Target, a protein containing a LexA repressor DNA-binding domain: MCRAEHLTDIQERVLRCIRQAIVDGGEAPTVREIEVEVGLRSQSSVYCQLVELETKRAIVRTPGRARGIRLA

Starting design, a 92-residue minibinder: NNHYEMRIEPKLGKDGVTVLVEVEDENGEKKTANIIVPLSEIKELQEDSSFRVKYIREAEKQMGVDLSEEQLKFFGDMMAEMVMEEIEENLQ

The two are predicted to dock like this:
């Protein structure tokens, strides 16, 4: 199991986006907001990174919920 | 199974959320489906993963693609999140 300290460059950018949105606005960004901020080519690409970040225990997700991401 | 990149464009209307689904395969070929989630089913969509899979199976049929069980769950959860995002932006 990958640990949070072994994130890819894109995963670090996604995590930074999530952290900043929570700090600035008090809630997690949407999938679409992450796509725009990070510049990924599709929503499924963003979602793939979120699943991997959860596997690496950097975030916790509530699937099927808008803004359902929390920092671990 | 085949690798697909999926884009989902939900749009809230009076009778429900219209969801345009587009997949692109590894060869760059694009296929589309259009599904409608009635407002009366939004709570089930949010709470029941098998319910989400039902809608992705309809999209799968329209597009003529073959998704694995893992892909159906993955895309179902993604679709539900994006539908809820659209609803919250327009009703809250």
């Amino acid at each position: 199991m990958c640990r949070a300290e072994h994130l890819t460059d894109i995963q670090e950018r996604v995590l930074r986006c999530i952290r900043q949105a929570i700090v600035d606005g008090g809630e997690a960004p949407t999938v679409r907001e992450i796509e725009v901020e990070v510049g990924l080519r599709s929503q499924s690409s963003v979602y793939c990174q979120l699943v991997e970040l959860e596997t690496k225990r950097a975030i916790v997700r509530t699937p099927g919920r808008a803004r359902g991401i929390r920092l671990a | 199974n085949n690798h697909y990149e999926m884009r989902i464009e939900p749009k809230l209307g009076k009778d429900g959320v219209t969801v345009l689904v587009e997949v692109e395969d590894e060869n760059g070929e694009k296929k589309t489906a259009n599904i409608i989630v009635p407002l009366s089913e939004i709570k089930e969509l949010q709470e029941d993963s098998s319910f989400r899979v039902k809608y992705i199976r309809e999209a799968e049929k329209q597009m003529g693609v073959d998704l694995s069980e893992e892909q159906l769950k993955f895309f179902g959860d993604m679709m539900a999140e994006m539908v809820m995002e659209e609803i919250e932006e327009n009703l809250q």

The site centers on the target helix carrying Gln43, Ser44 and Tyr47, flanked by Thr30 to Glu35 and a loop around Gly64. The binder's first strand hydrogen-bonds to the start of that helix, while its third helix lies across the site. All structures and binding effects here come from computation, not experiment.

The first mutant combines E81I and E85K. Binder Glu81 hydrogen-bonds to target Tyr47 and Gly64, and binder Glu85 to the backbone of target Val31. The pair is predicted to be very harmful. No reliable binding arrangement emerges, perhaps because neither replacement can accept those bonds.

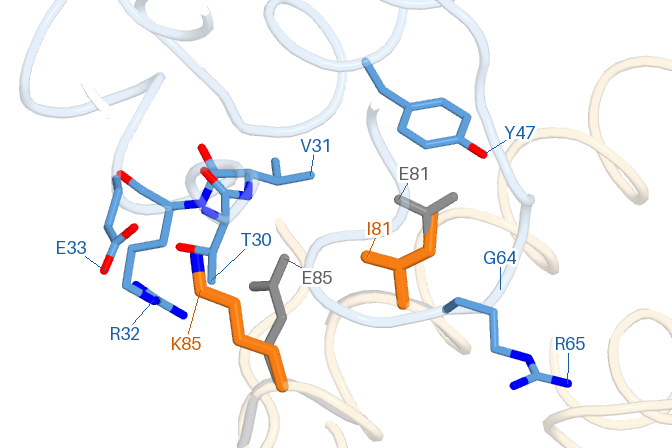
E81I and E85K laid onto the earlier pose near target Val31, Tyr47 and Gly64, with old side chains gray, new ones orange and target residues blue. In every panel, a dashed line is a polar contact in that particular model; the description keeps to bonds found in a majority of the models.

M84R replaces a methionine resting against target Ala66. It is computed to be unfavorable. The arginine lies against target Gly64 instead, and other contacts along the binder helix disappear, suggesting that a long, positive side chain fits poorly beside this arginine-bearing loop.

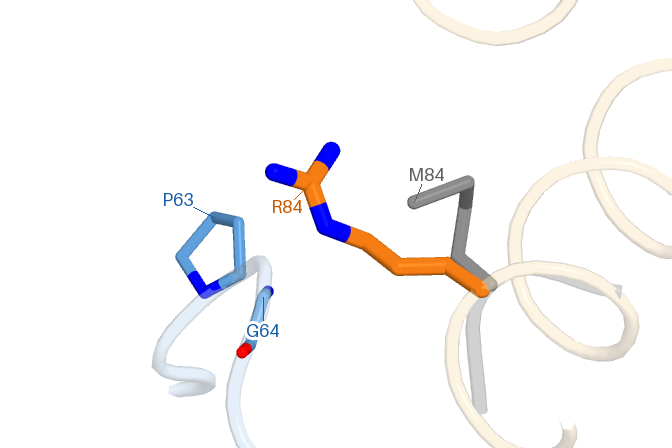
M84R near target Pro63 and Gly64, with the old binder laid onto the new pose.

F74N, A80Q and E81V all alter the third helix. Binder Phe74 covers target Tyr47, Cys48 and Val51, binder Ala80 grazes target Gly64, and the glutamate bonds to target Tyr47 and Gly64. The set is predicted to be harmless but no better, and is not kept. Positions 74 and 81 nearly lose contact, but binder Gln80 and Gln46 bond to the backbone of target Gly64, which may compensate.

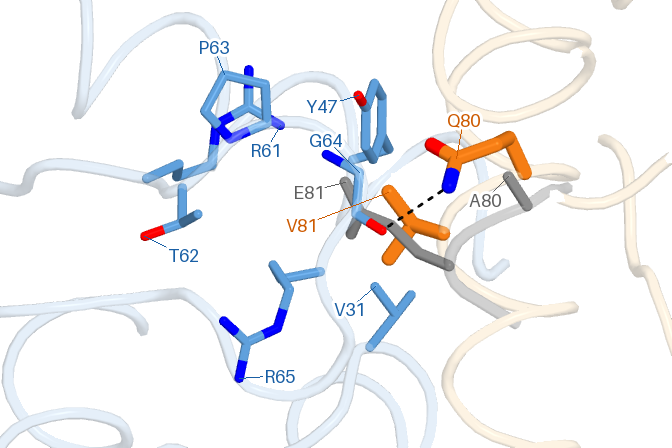
E81V and A80Q near target Val31, Tyr47 and Gly64.

Y4T, M6N and R52M come together. Binder Tyr4 brushes target Ser44, binder Met6 pairs backbones with that serine, and binder Arg52, on the second helix, skims target Pro63 and Gly64. The mutant is predicted to destabilize the complex severely. It cannot be placed with confidence, so contacts offer no explanation.

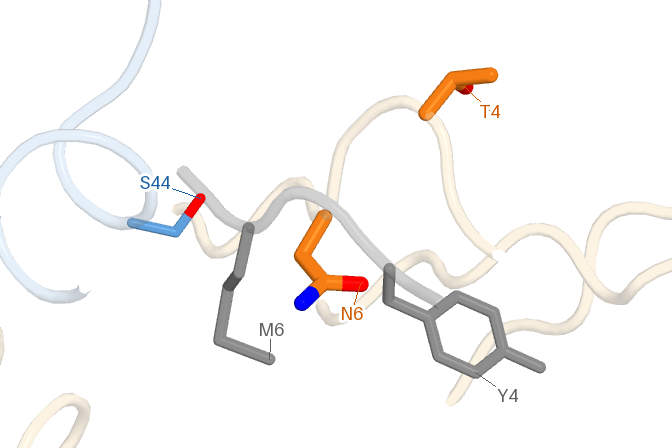
M6N and Y4T beside target Ser44.

E9T changes a first-strand residue with no consistent target partner. The computed effect is neutral, and the start remains the running best. Threonine finds no partner either, which probably explains the indifference.

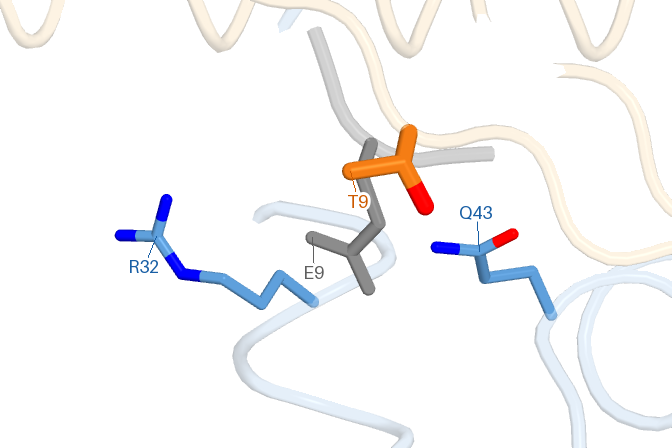
E9T with target Arg32 and Gln43.

E24A and E85R replace two glutamates, one on the second strand salt-bridged to target Arg41, the other against target Thr30, Val31 and Ala66. This is computed to be highly unfavorable. No dependable pose results, plausibly because the added net positive charge suits an arginine-rich site badly.

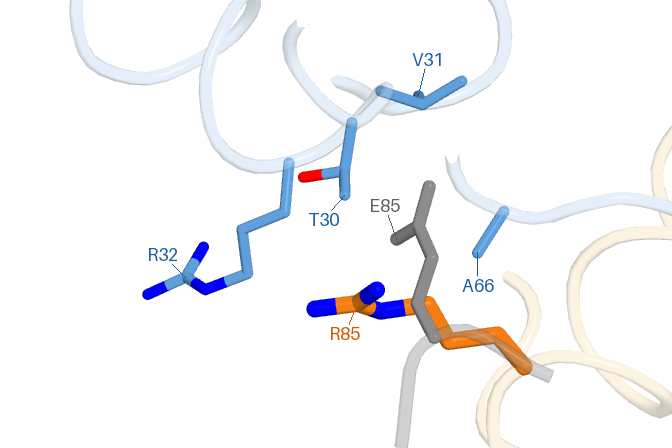
E85R near target Thr30, Val31, Arg32 and Ala66.

M78L alters a third-helix residue nestled among target Gln43, Ser44 and Tyr47. It is predicted to stabilize the complex greatly, and becomes the running best. Leucine keeps the same partners, while binder Phe74 gains target Ser44 and binder Met82 and Glu85 settle against target Val31. The shorter, less flexible side chain may let the helix seat more snugly.

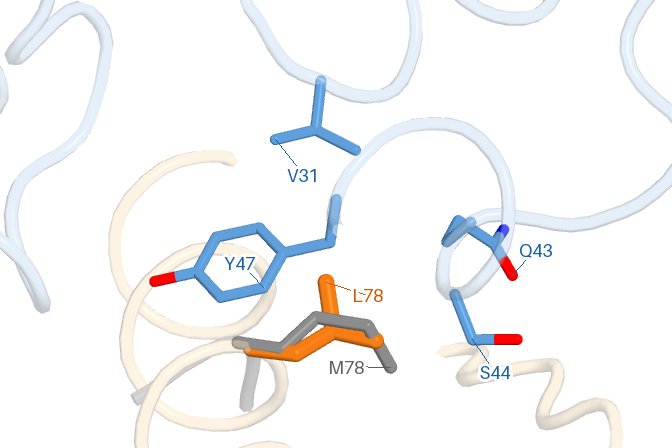
M78L among target Val31, Gln43, Ser44 and Tyr47.

On that background come F75Y and E85W. Binder Phe75 just reaches target Ser44, while binder Glu85 now bonds to the backbones of target Val31 and Arg32. The changes are predicted to be very harmful. Tyrosine stays peripheral, and tryptophan contacts target Thr30, Arg32 and Ala66 without those bonds. Their loss is a likely cause, since exposed backbone amides at the start of a helix welcome a carboxylate.

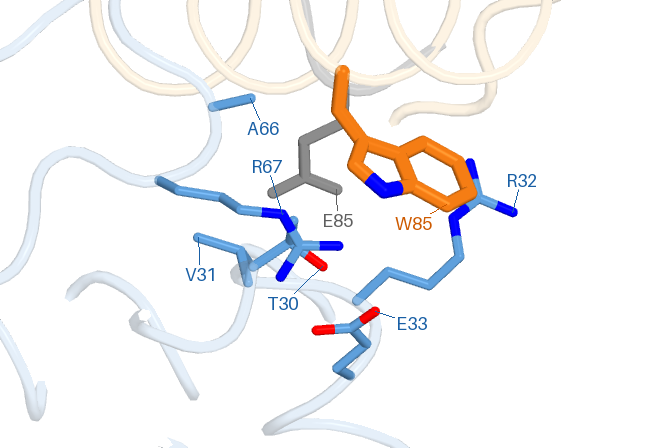
E85W near target Thr30, Val31, Arg32 and Ala66.

E81M is paired with E85Q. In the running best, the first glutamate bonds to target Tyr47, Arg61 and Gly64, and the second to target Val31 and Arg32. A large destabilization is predicted. Methionine leans on target Val31 and Tyr47, and glutamine hydrogen-bonds to target Thr30 and Arg32. Hydrogen bonding at 85 may not suffice without the charge, though neither change is isolated.

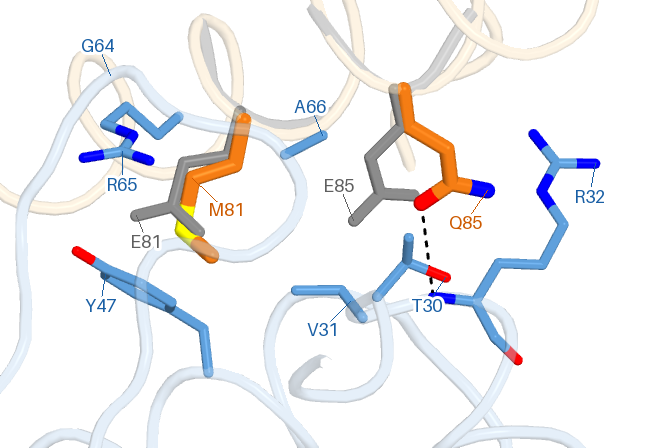
E81M and E85Q near target Thr30, Val31, Arg32 and Tyr47.

M6S, R52Y and E85T change, respectively, the residue paired with target Ser44, one skimming target Pro63, and the glutamate at target Val31 and Arg32. The mutant is computed to be strongly unfavorable. Serine bonds to target Ser44 but loses the backbone pairing, tyrosine has no lasting contact, and threonine only rests against target Thr30 and Ala66. Either loss of backbone bonding could be responsible.

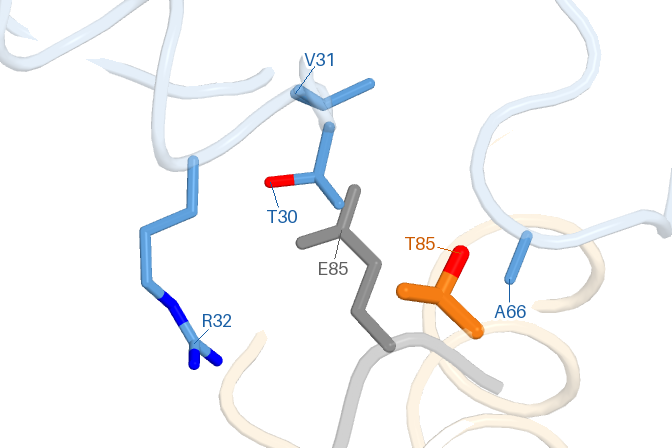
E85T with target Thr30, Val31, Arg32 and Ala66.

R7N accompanies E81Q. Binder Arg7 bonds to the backbone of target Arg41, close to its positive charge, and binder Glu81 engages target Tyr47, Arg61 and Gly64. The pair is predicted to be helpful and is carried forward. Asparagine bonds to the backbone of target Gln43, and glutamine to those of target Arg65 and Ala66. Reduced repulsion and the new bonds may both contribute.

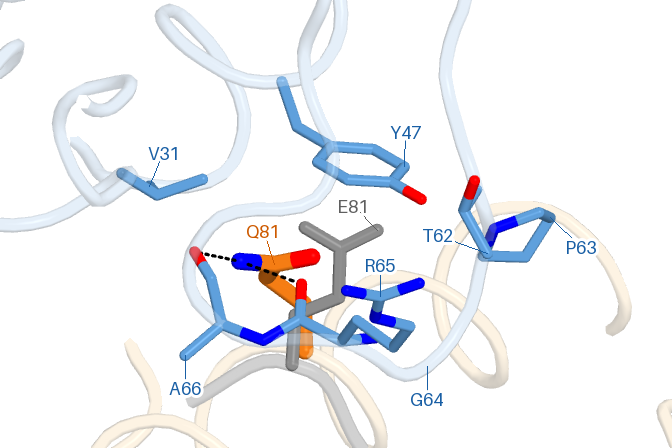
E81Q near target Val31, Tyr47, Arg65 and Ala66.

M79F, Q81D and M84D follow. Binder Met79 has no regular partner, binder Gln81 spans target Val31, Tyr47 and the loop, and binder Met84 touches target Gly64. The set is computed to be favorable and becomes the running best. Binder Asp81 hydrogen-bonds to target Tyr47 and Gly64, binder Asp84 to target Ala66, and binder Arg52 to target Pro63. A closer fit to the loop backbone could explain this, though the phenylalanine, also out of contact, might act through the binder's fold.

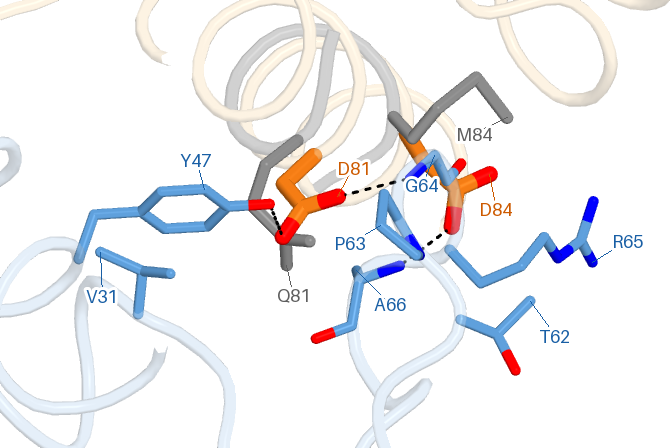
Q81D and M84D near target Tyr47, Gly64, Arg65 and Ala66.

Y4Q, F74E and L78R replace a tyrosine grazing target Ser44 and two nonpolar residues covering target Ser44 and Tyr47. They are predicted to destabilize the complex severely. No convincing arrangement is found, and the cost of burying charges against the target helix is a likely reason.

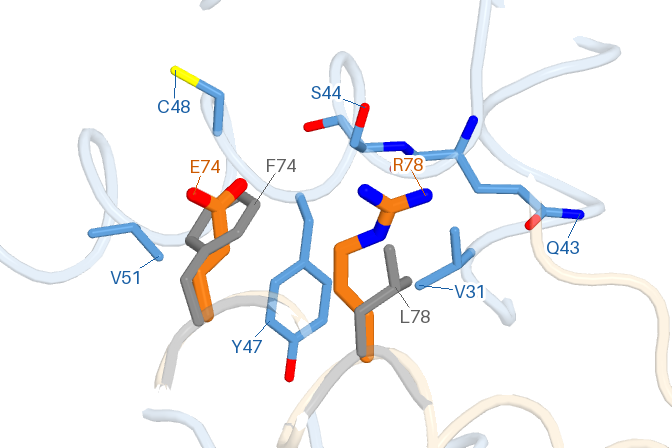
F74E and L78R laid onto the earlier pose near target Gln43, Ser44, Tyr47 and Cys48.

D84M restores methionine where aspartate bonds to the backbone of target Ala66. It is predicted to be harmless, with no gain, so aspartate stays. Methionine still touches target Arg65 and Ala66 without the bond, while binder Glu85 regains its backbone bonds. This suggests that M84D is not the main source of the earlier triple mutant's benefit.

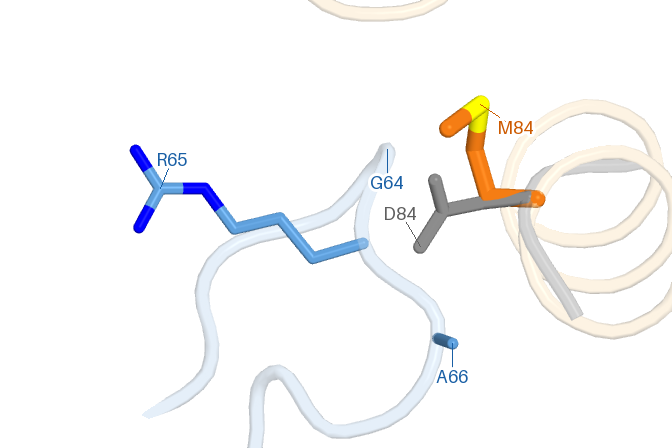
D84M beside target Gly64, Arg65 and Ala66.

R52L is combined with E85Y. The arginine bonds to target Pro63, and the glutamate now hydrogen-bonds to target Thr30 and forms a salt bridge with target Arg32. The result is computed to be very unfavorable. The binder has no well-defined position, possibly because both polar attachments are gone.

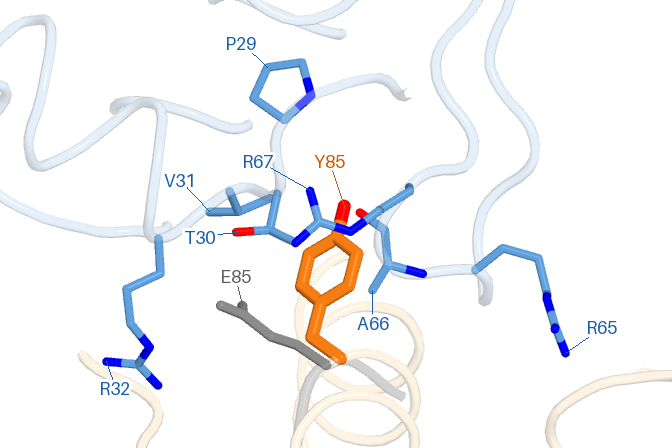
E85Y laid onto the earlier pose near target Thr30, Arg32 and Ala66.

F74M replaces the ring lying over target Ser44, Tyr47, Cys48 and Val51. Predicted stability hardly moves, and the running best stands. Methionine retains target Tyr47 and Cys48 while binder Phe75 picks up target Ser44, so a ring at 74 seems dispensable.

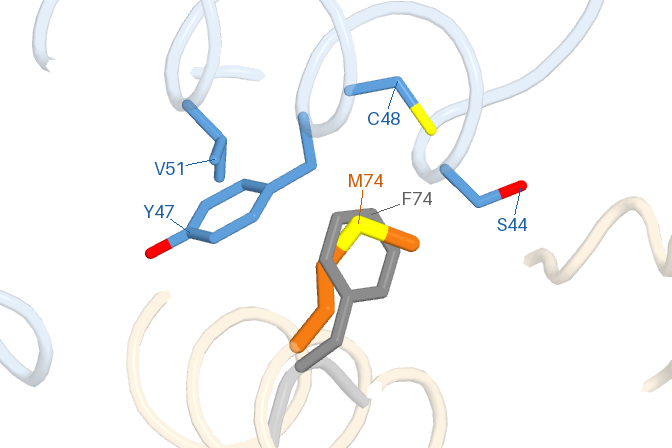
F74M with target Ser44, Tyr47, Cys48 and Val51.

L78Y changes the leucine set against target Gln43, Ser44 and Tyr47. It is predicted to be very harmful. Tyrosine keeps those neighbors and adds a bond to the backbone of target Ser44, but binder Met6 loses its backbone pairing there, and binder Glu5 loses its bonds to target Arg41 and Ser45. The larger ring probably displaces the strand.

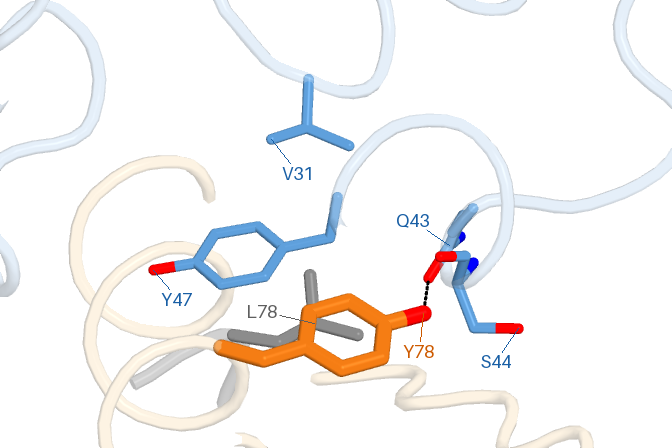
L78Y among target Val31, Gln43, Ser44 and Tyr47.

The best design overall carries R7N, M78L, M79F, E81D and M84D, and is predicted to form a far more stable complex than the start: NNHYEMNIEPKLGKDGVTVLVEVEDENGEKKTANIIVPLSEIKELQEDSSFRVKYIREAEKQMGVDLSEEQLKFFGDLFADMVDEEIEENLQ

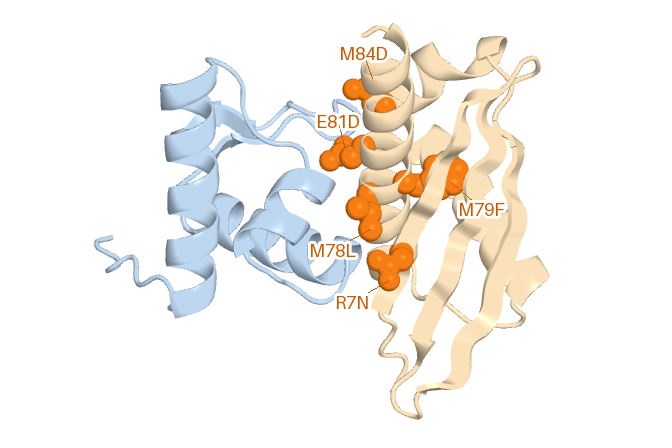
The final complex, with the target pale blue, the binder pale orange and side chains that differ from the start as orange spheres.

For this target, the predictions favor a compact nonpolar residue at binder position 78, where leucine clearly outranks methionine and tyrosine. They also favor a first strand that keeps binder Met6 paired with target Ser44 and binder Glu5 bonded to the nearby serines. Glutamate appears important at binder position 85, facing target Thr30 to Arg32: every mutant replacing it fares much worse, although each carries other changes too.

Elsewhere on the binder, the evidence from combined changes leans toward a neutral polar residue at 7 and a short hydrogen-bond acceptor at 81. Position 74 accepts phenylalanine or methionine, and 84 aspartate or methionine. The predictions argue against extra bulk at 78, charges buried against target Tyr47, and positive side chains at binder positions 84 and 85.